# Mutating a nanobody against ribosomal protein uL22c

The target is large ribosomal subunit protein uL22c from Ochrophyta.

Target sequence: MTKLMKTVSASSKYIRISPNKINVIIMKIRGKSYKEALQILKYLPQRAGAIVWQTLYSAVSNAIHNYNFQKENLIIQEAYVNQGPILKRMRPRARGRGFAIEKKISHLTIRVCEI

Starting nanobody binder, numbered sequentially along the chain: QVQLVESGGALVQPGGSLRLSCAASGFTFGDFISRWYRQAPGKEREWVAGIVSAGGLKSYEDSVEGRFTISRDDARNTVYLQMNSLKPEDTAVYYCTKVESKRGAEESEEYWGQGTQVTVSS

The two are predicted to dock like this:
């Protein structure tokens, strides 16, 4: 018999950071408690670390506020990044026409549950 | 097709011990969390204990902490609940649950066993 489990998620969309950079970070926090995840993110001061922290904070805040989950019991059940649209930018480089640079866009989702 | 089978429920006297087992099969991706719940007659189901498969983080409901121990044997795909110092208020049907480890899934499903009866006489 199967029942839907109570989980709480948050997403950050249109992140101007590549999915690979974000994925390296979220792989480290998947399956960790909220407390452990904060310690891991503390040592990642880059833009990607801050966005992951912000998304995690949103999910946890929703869990506490809307569902009365206990912060001490929260674990990161799932964290994943999907590729969004590729942005193409022109940068002058050499003579002739401008030279396109592709920028990948990410959509990050973090889901938490109680243990 | 995921199946969970609890066993080990029995009638015991107060202060006694039991070990419940939860044998699992049919997971495609492995499990993420295993939990024990219980339901006493006429009451709502309540969470008792949980264990995260990766790293083995454990947590317990306050009234059982120090008396109950959740553990897992990955080789046998089995989760245990060791119950010591049993009290009449521990009388309930005990259910084992598991959450499958899926990446990218939008919905999370918790699989439930059929339950095993624990009765503490007094």

All structures and binding effects here are computed, so they are plausible estimates and not measurements.

## 1. K102G

Binder K102, in CDR3, only grazes target E78. With glycine in its place, predicted binding is essentially unchanged, and the starting design remains the running best. G102 keeps the same marginal contact, which suggests that the lysine gains little from the nearby opposite charge.

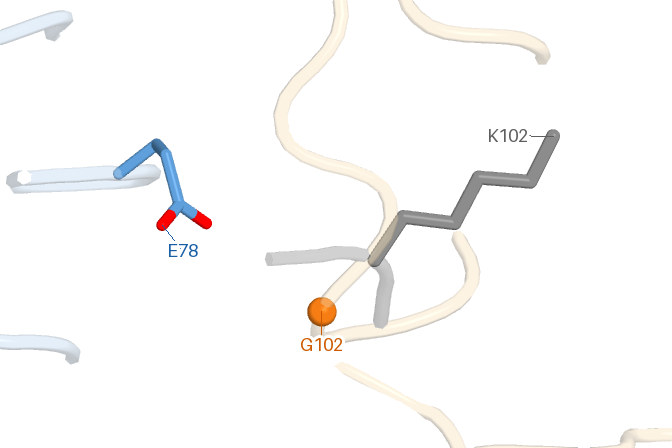
K102G near target E78, with the old side chain in gray, the new residue in orange and the target in blue. Only one of the repeated predictions is pictured each time, with dashes for its possible hydrogen bonds; the text follows the consensus of the predictions, so the two can differ.

## 2. S108Y/E110Y

In CDR3, binder S108 and E110 pair their backbones with target M5 and K3, respectively. The serine also packs against M5 and hydrogen-bonds to target Q77. The two tyrosines are predicted to diminish binding sharply, and no reliable pose emerges. Bulky rings may disturb the backbone pairing, though either mutation could be responsible.

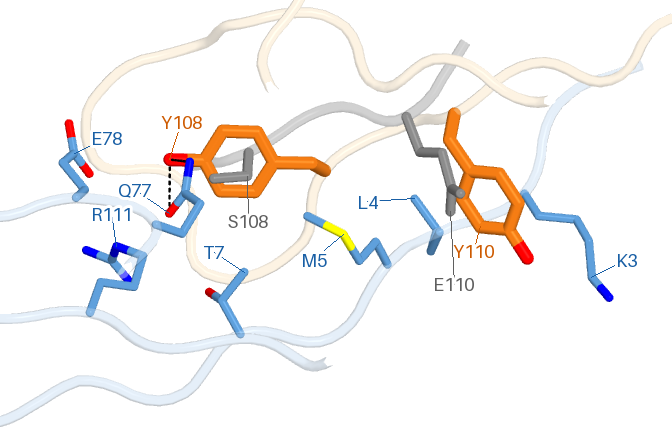
S108Y/E110Y with target K3, M5, T7 and Q77.

## 3. R103H/G104V

In CDR3, binder R103 lies near the like-charged target R30, while G104 brushes target E78 and Y80. Predicted binding is weaker, and the binder's placement becomes uncertain. Any relief of repulsion may be outweighed by the loss of glycine's flexibility.

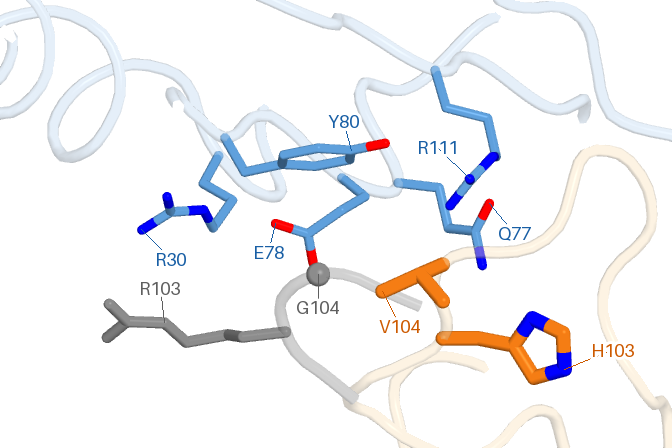
R103H/G104V laid onto the earlier pose, near target R30, E78 and Y80.

## 4. S34T

Binder S34, in CDR1, has no lasting contact with the target. Threonine leaves predicted binding about the same. It finds no steady partner either, so its extra methyl group probably has little bearing on the interface.

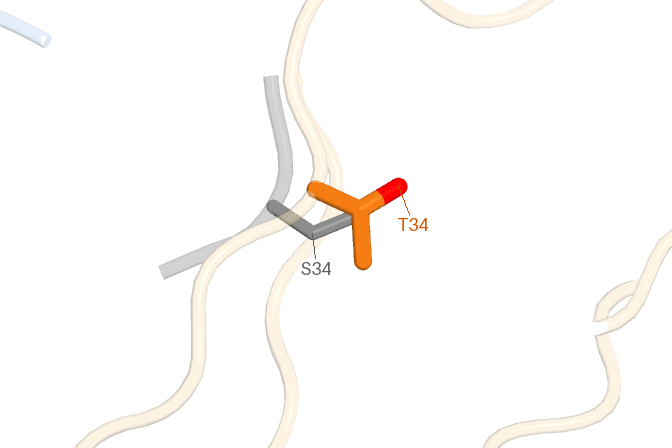
S34T, with no target residue close enough to draw.

## 5. I33L

Binder I33, in CDR1, rests against I75 on a target strand. Leucine is predicted to boost binding, and this design becomes the running best. L33 contacts both I75 and the target's terminal I115. Elsewhere, binder V52 gains packing with target G31, while binder R35 loses its packing with I115. Moving the branch point outward plausibly lets an equally large hydrophobic side chain bridge the target isoleucines.

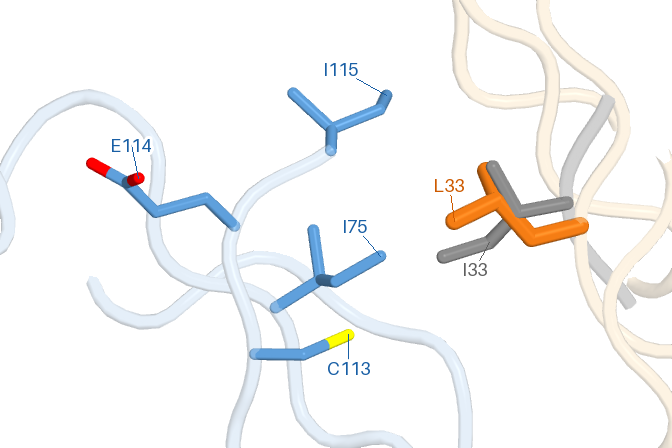
I33L with target I75, C113, E114 and I115.

## 6. G50F/E106V

Binder G50, in CDR2, lies just within reach of target I115, and E106, in CDR3, makes a backbone hydrogen bond to target T7. Predicted binding is far weaker, with no dependable pose. Phenylalanine may lack room at the glycine site, or valine may suit the polar surroundings of position 106 poorly.

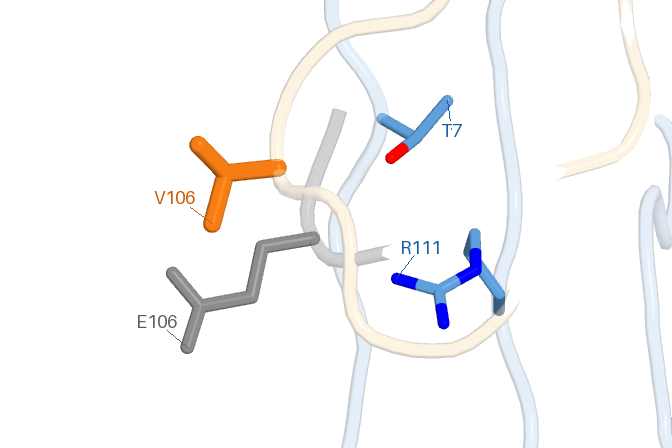
E106V with target T7 and R111.

## 7. R35V/V99G

Binder R35, in CDR1, hydrogen-bonds to the backbone of target E114, and V99, in CDR3, packs against target M5. Shortening both is predicted to diminish binding greatly. The complex cannot be modelled with confidence, but valine has no side-chain donor and glycine no side chain to pack, so both interactions are probably lost.

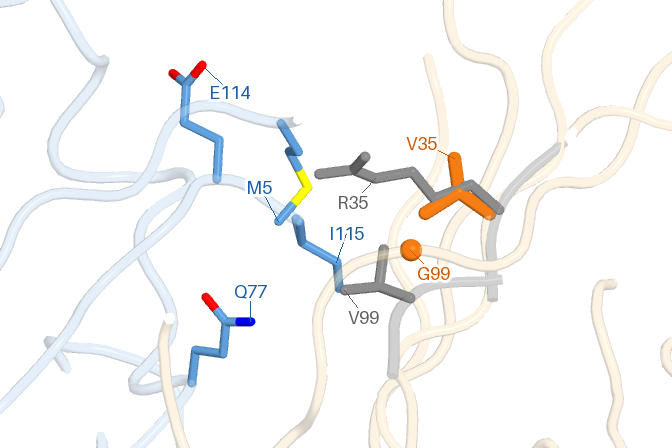
R35V/V99G laid onto the earlier pose, near target M5, E114 and I115.

## 8. F32N/V52Y

Binder F32, in CDR1, covers target I75, I76, Q77 and C113, while V52, in CDR2, meets target G31. The pair weakens predicted binding. N32 holds no steady contact, whereas Y52 reaches target G31 and I75, and CDR3 gains interactions including a salt bridge from R103 to target E78. These gains apparently cannot replace the phenylalanine's broad packing, although the mutations are not tested separately.

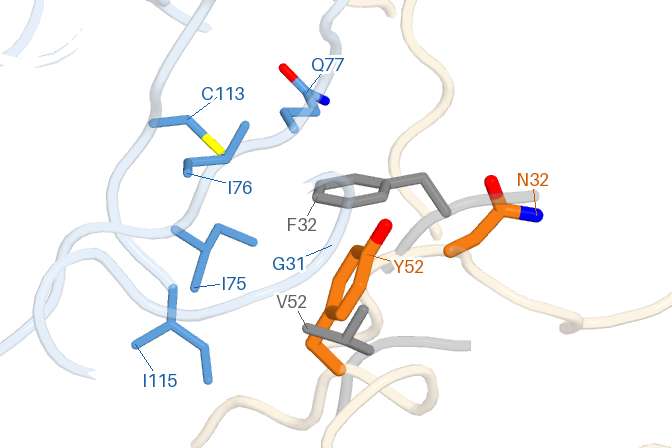
F32N/V52Y with target G31, I75, Q77 and C113.

## 9. L33Q

Binder L33 bridges target I75 and I115. With glutamine, predicted binding is much weaker and the pose is unresolved. Because the two residues are similar in size, the likely cost is placing a polar amide against hydrocarbon.

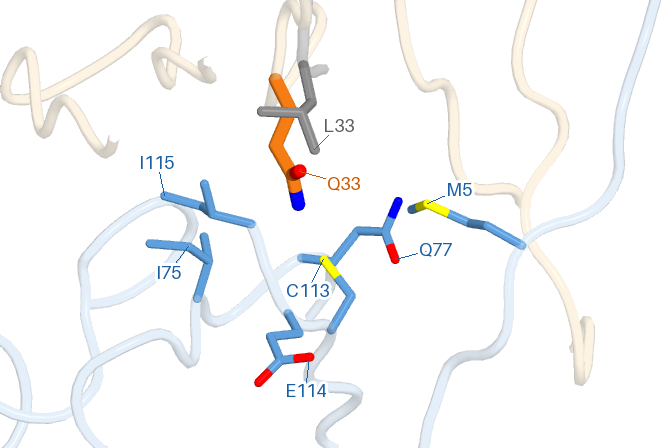
L33Q with target I75, C113 and I115.

## 10. K58N

Binder K58, in CDR2, makes only glancing contact with target I115. Asparagine makes no appreciable difference to predicted binding and is not carried forward. N58 is equally peripheral, suggesting that neither length nor charge matters much here.

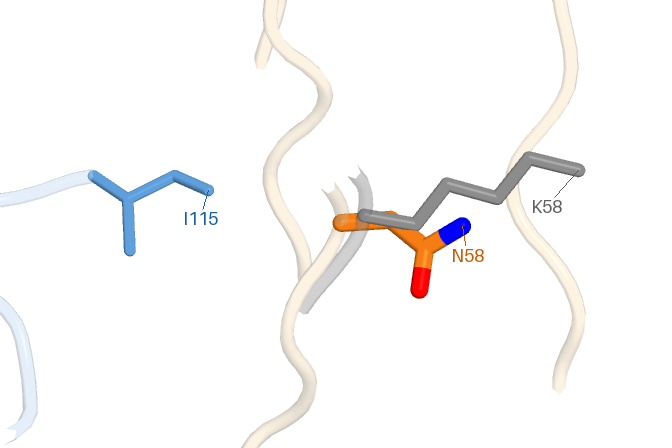
K58N beside target I115.

## 11. F32Y/R103T

Binder F32 lies across target I75, I76, Q77 and C113, and binder R103 sits near target R30. This design is predicted to diminish binding severely and yields no trustworthy pose. Burying a tyrosine hydroxyl could be costly, but the threonine may also contribute.

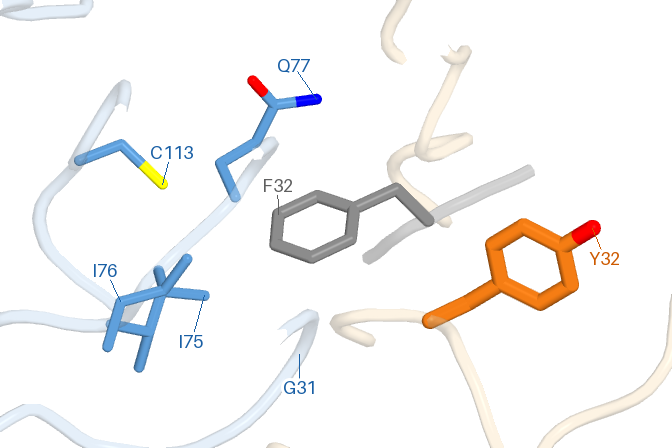
F32Y with target I75, I76, Q77 and C113.

## 12. R35K/Y111F

Binder R35 bonds to the backbone of target E114, and Y111, in CDR3, leans on target T2. Predicted binding is weaker. F111 preserves its contact and binder E107 gains a salt bridge to target K6, but K35 trades the hydrogen bond for packing against target I115. Arginine's longer reach and branched donor group may be hard to replace.

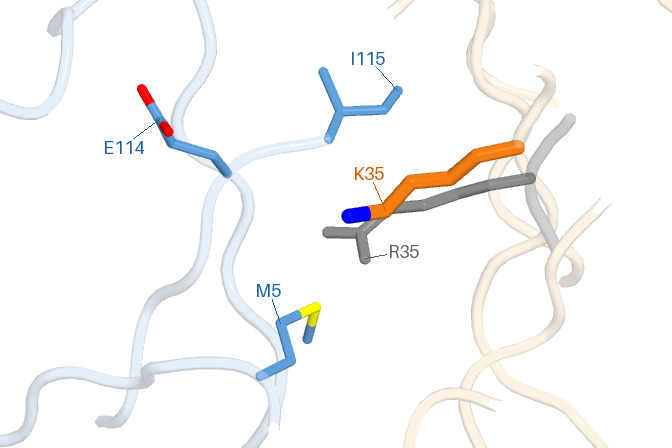
R35K with target M5, E114 and I115.

## 13. R103N/A105G

In CDR3, binder R103 neighbors target R30, and the A105 backbone hydrogen-bonds to target R111. Together the mutations are predicted to diminish binding. The pose shifts: N103 has no steady partner, and G105 pairs with the backbone of target A79. New packing appears elsewhere, but binder L33 loses target I75 and binder V52 loses target G31. A more flexible loop may settle into a less favorable arrangement.

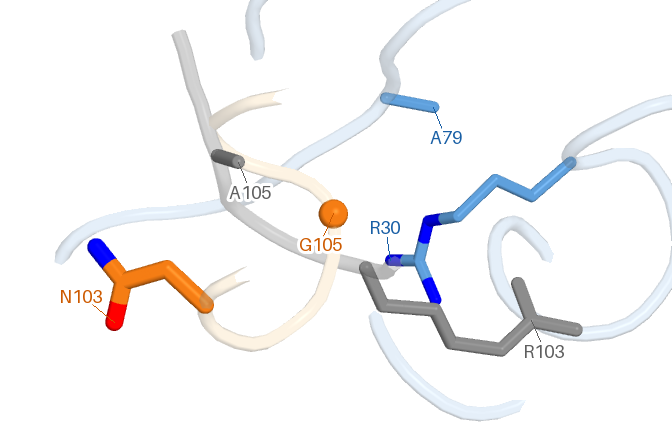
R103N/A105G near target R30 and A79, with the old binder laid onto the new pose.

## 14. L33K/E110Y

Binder L33 packs against target I75 and I115, while E110 pairs with the backbone of target K3. Predicted binding falls steeply, leaving the geometry uncertain. A charge in the hydrophobic patch is a plausible cause, but E110Y also appears in design 2 and may share responsibility.

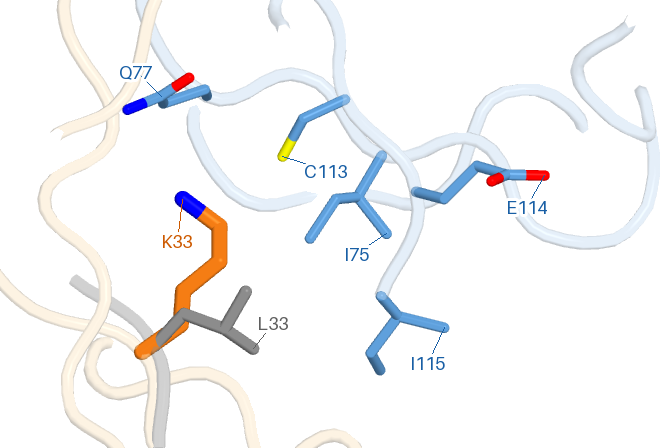
L33K laid onto the earlier pose, near target I75, C113 and I115.

## 15. L33W

Tryptophan replaces the binder leucine that contacts target I75 and I115. It is predicted to diminish binding markedly, and no convincing pose is found. Hydrophobicity alone seems insufficient here, since the rigid indole is probably too large for the space.

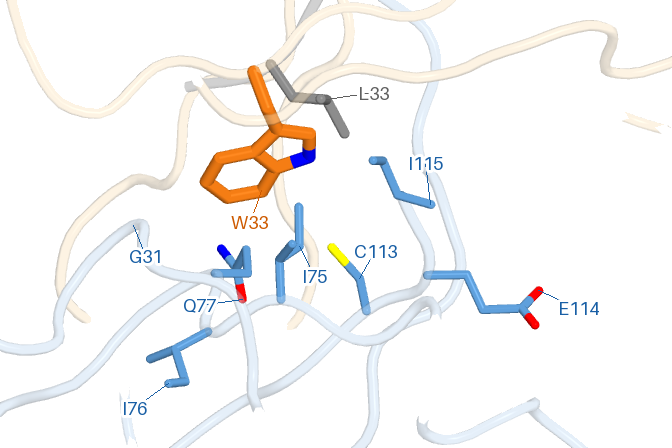
L33W with target I75, Q77, C113 and I115.

## 16. S101L/G104S

In CDR3, binder S101 has no steady target contact, and G104 skims target E78, Y80 and R111. Predicted binding is far weaker, without a reliable pose. These sparse contacts do not explain the loss, though, as in design 3, the loop may need a conformation that glycine adopts most easily.

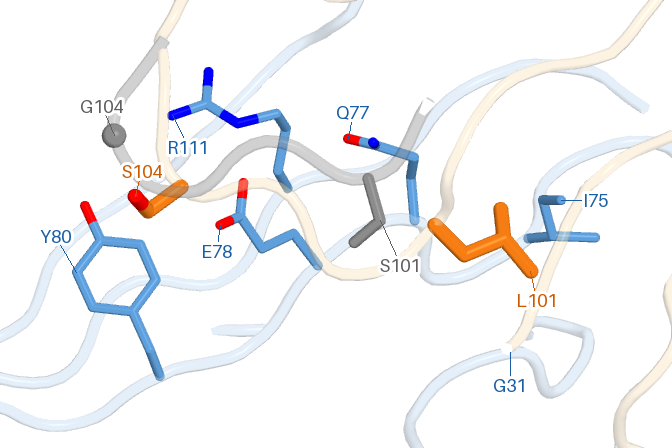
S101L/G104S with target Q77, E78, Y80 and R111.

## 17. A54I/E106D

Binder A54, in CDR2, grazes target G31, and E106 makes a backbone hydrogen bond to target T7. Predicted binding is stronger, and both mutations join I33L in the running best. I54 only brushes target R30 and G31. D106 keeps the earlier bond and adds backbone pairing with T7 and a salt bridge to target R111. The shorter acid seems to place its charge better, although its contribution is not isolated.

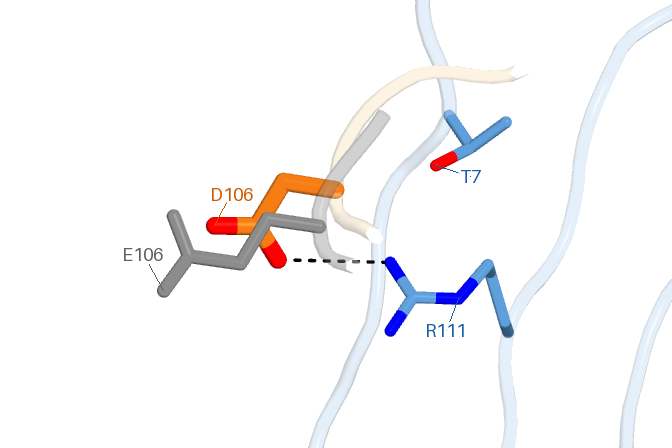
E106D with target T7 and R111.

## 18. L57Y/S108I

Binder L57, in CDR2, contacts target S33 and I115. Binder S108 pairs with the backbone of target M5 and hydrogen-bonds to target Q77. The mutations are predicted to boost binding, and both enter the running best.

Y57 extends its packing to target E36 and I75. I108 keeps the backbone pairing and exchanges the serine's hydrogen bond for packing against target T7 and Q77. The backbone of binder K102 now bonds to Q77, and binder R103 forms a salt bridge with target E78, while binder E109 loses contact with target T2. Broader surface coverage is a likely reason for the gain, but neither mutation can be credited alone.

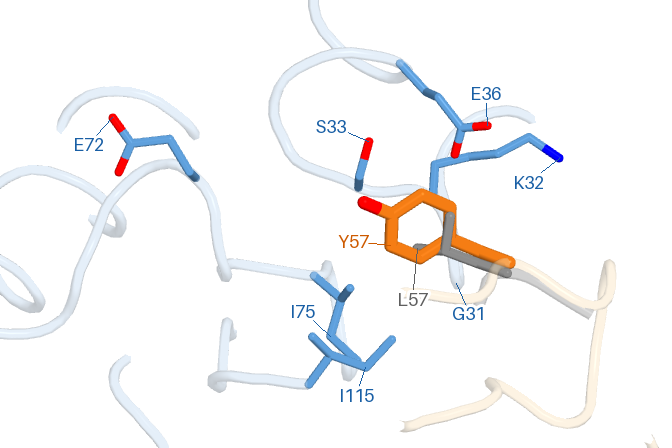
L57Y with target S33, E36, I75 and I115.

## What the predictions favor

The overall best design is I33L/A54I/L57Y/E106D/S108I, with a confidently modelled interface and far stronger predicted binding than the start.

Final sequence: QVQLVESGGALVQPGGSLRLSCAASGFTFGDFLSRWYRQAPGKEREWVAGIVSIGGYKSYEDSVEGRFTISRDDARNTVYLQMNSLKPEDTAVYYCTKVESKRGADEIEEYWGQGTQVTVSS

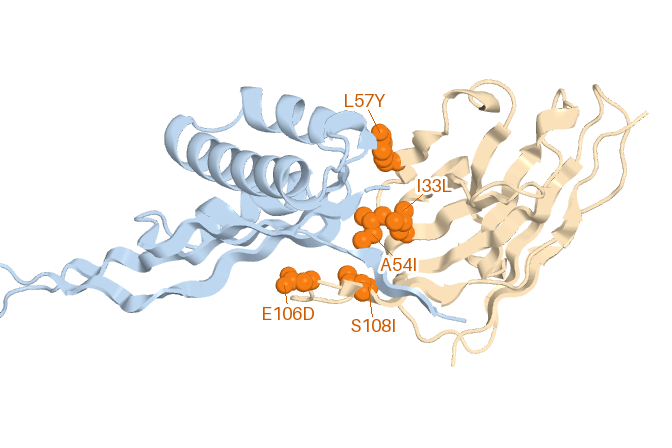
The final complex, with the target in pale blue, the binder in pale orange and the mutated side chains as orange spheres.

The predictions favor close-fitting hydrophobic cover over target I75, C113 and I115. On the binder, this means phenylalanine at 32 and leucine at 33, supported by W47, V52 and Y57. Position 33 has the clearest evidence: leucine outperforms isoleucine, while polar glutamine and bulky tryptophan fare much worse. Beside this patch, arginine at 35 supplies a hydrogen bond to the backbone of target E114.

They also favor backbone pairing along the target's N-terminal segment, where binder D106, I108, E110 and W112 meet target T7, M5, K3 and M1. The best design adds a short acid at 106 for target R111, a branched aliphatic residue at 108 and arginine at 103 for target E78.

Beyond polar or oversized residues at binder position 33, the changes to avoid are known only from paired mutations and are therefore less certain. They include replacing F32, R35, V99, R103 or the glycines at 50 and 104, and placing tyrosine at 108 or 110.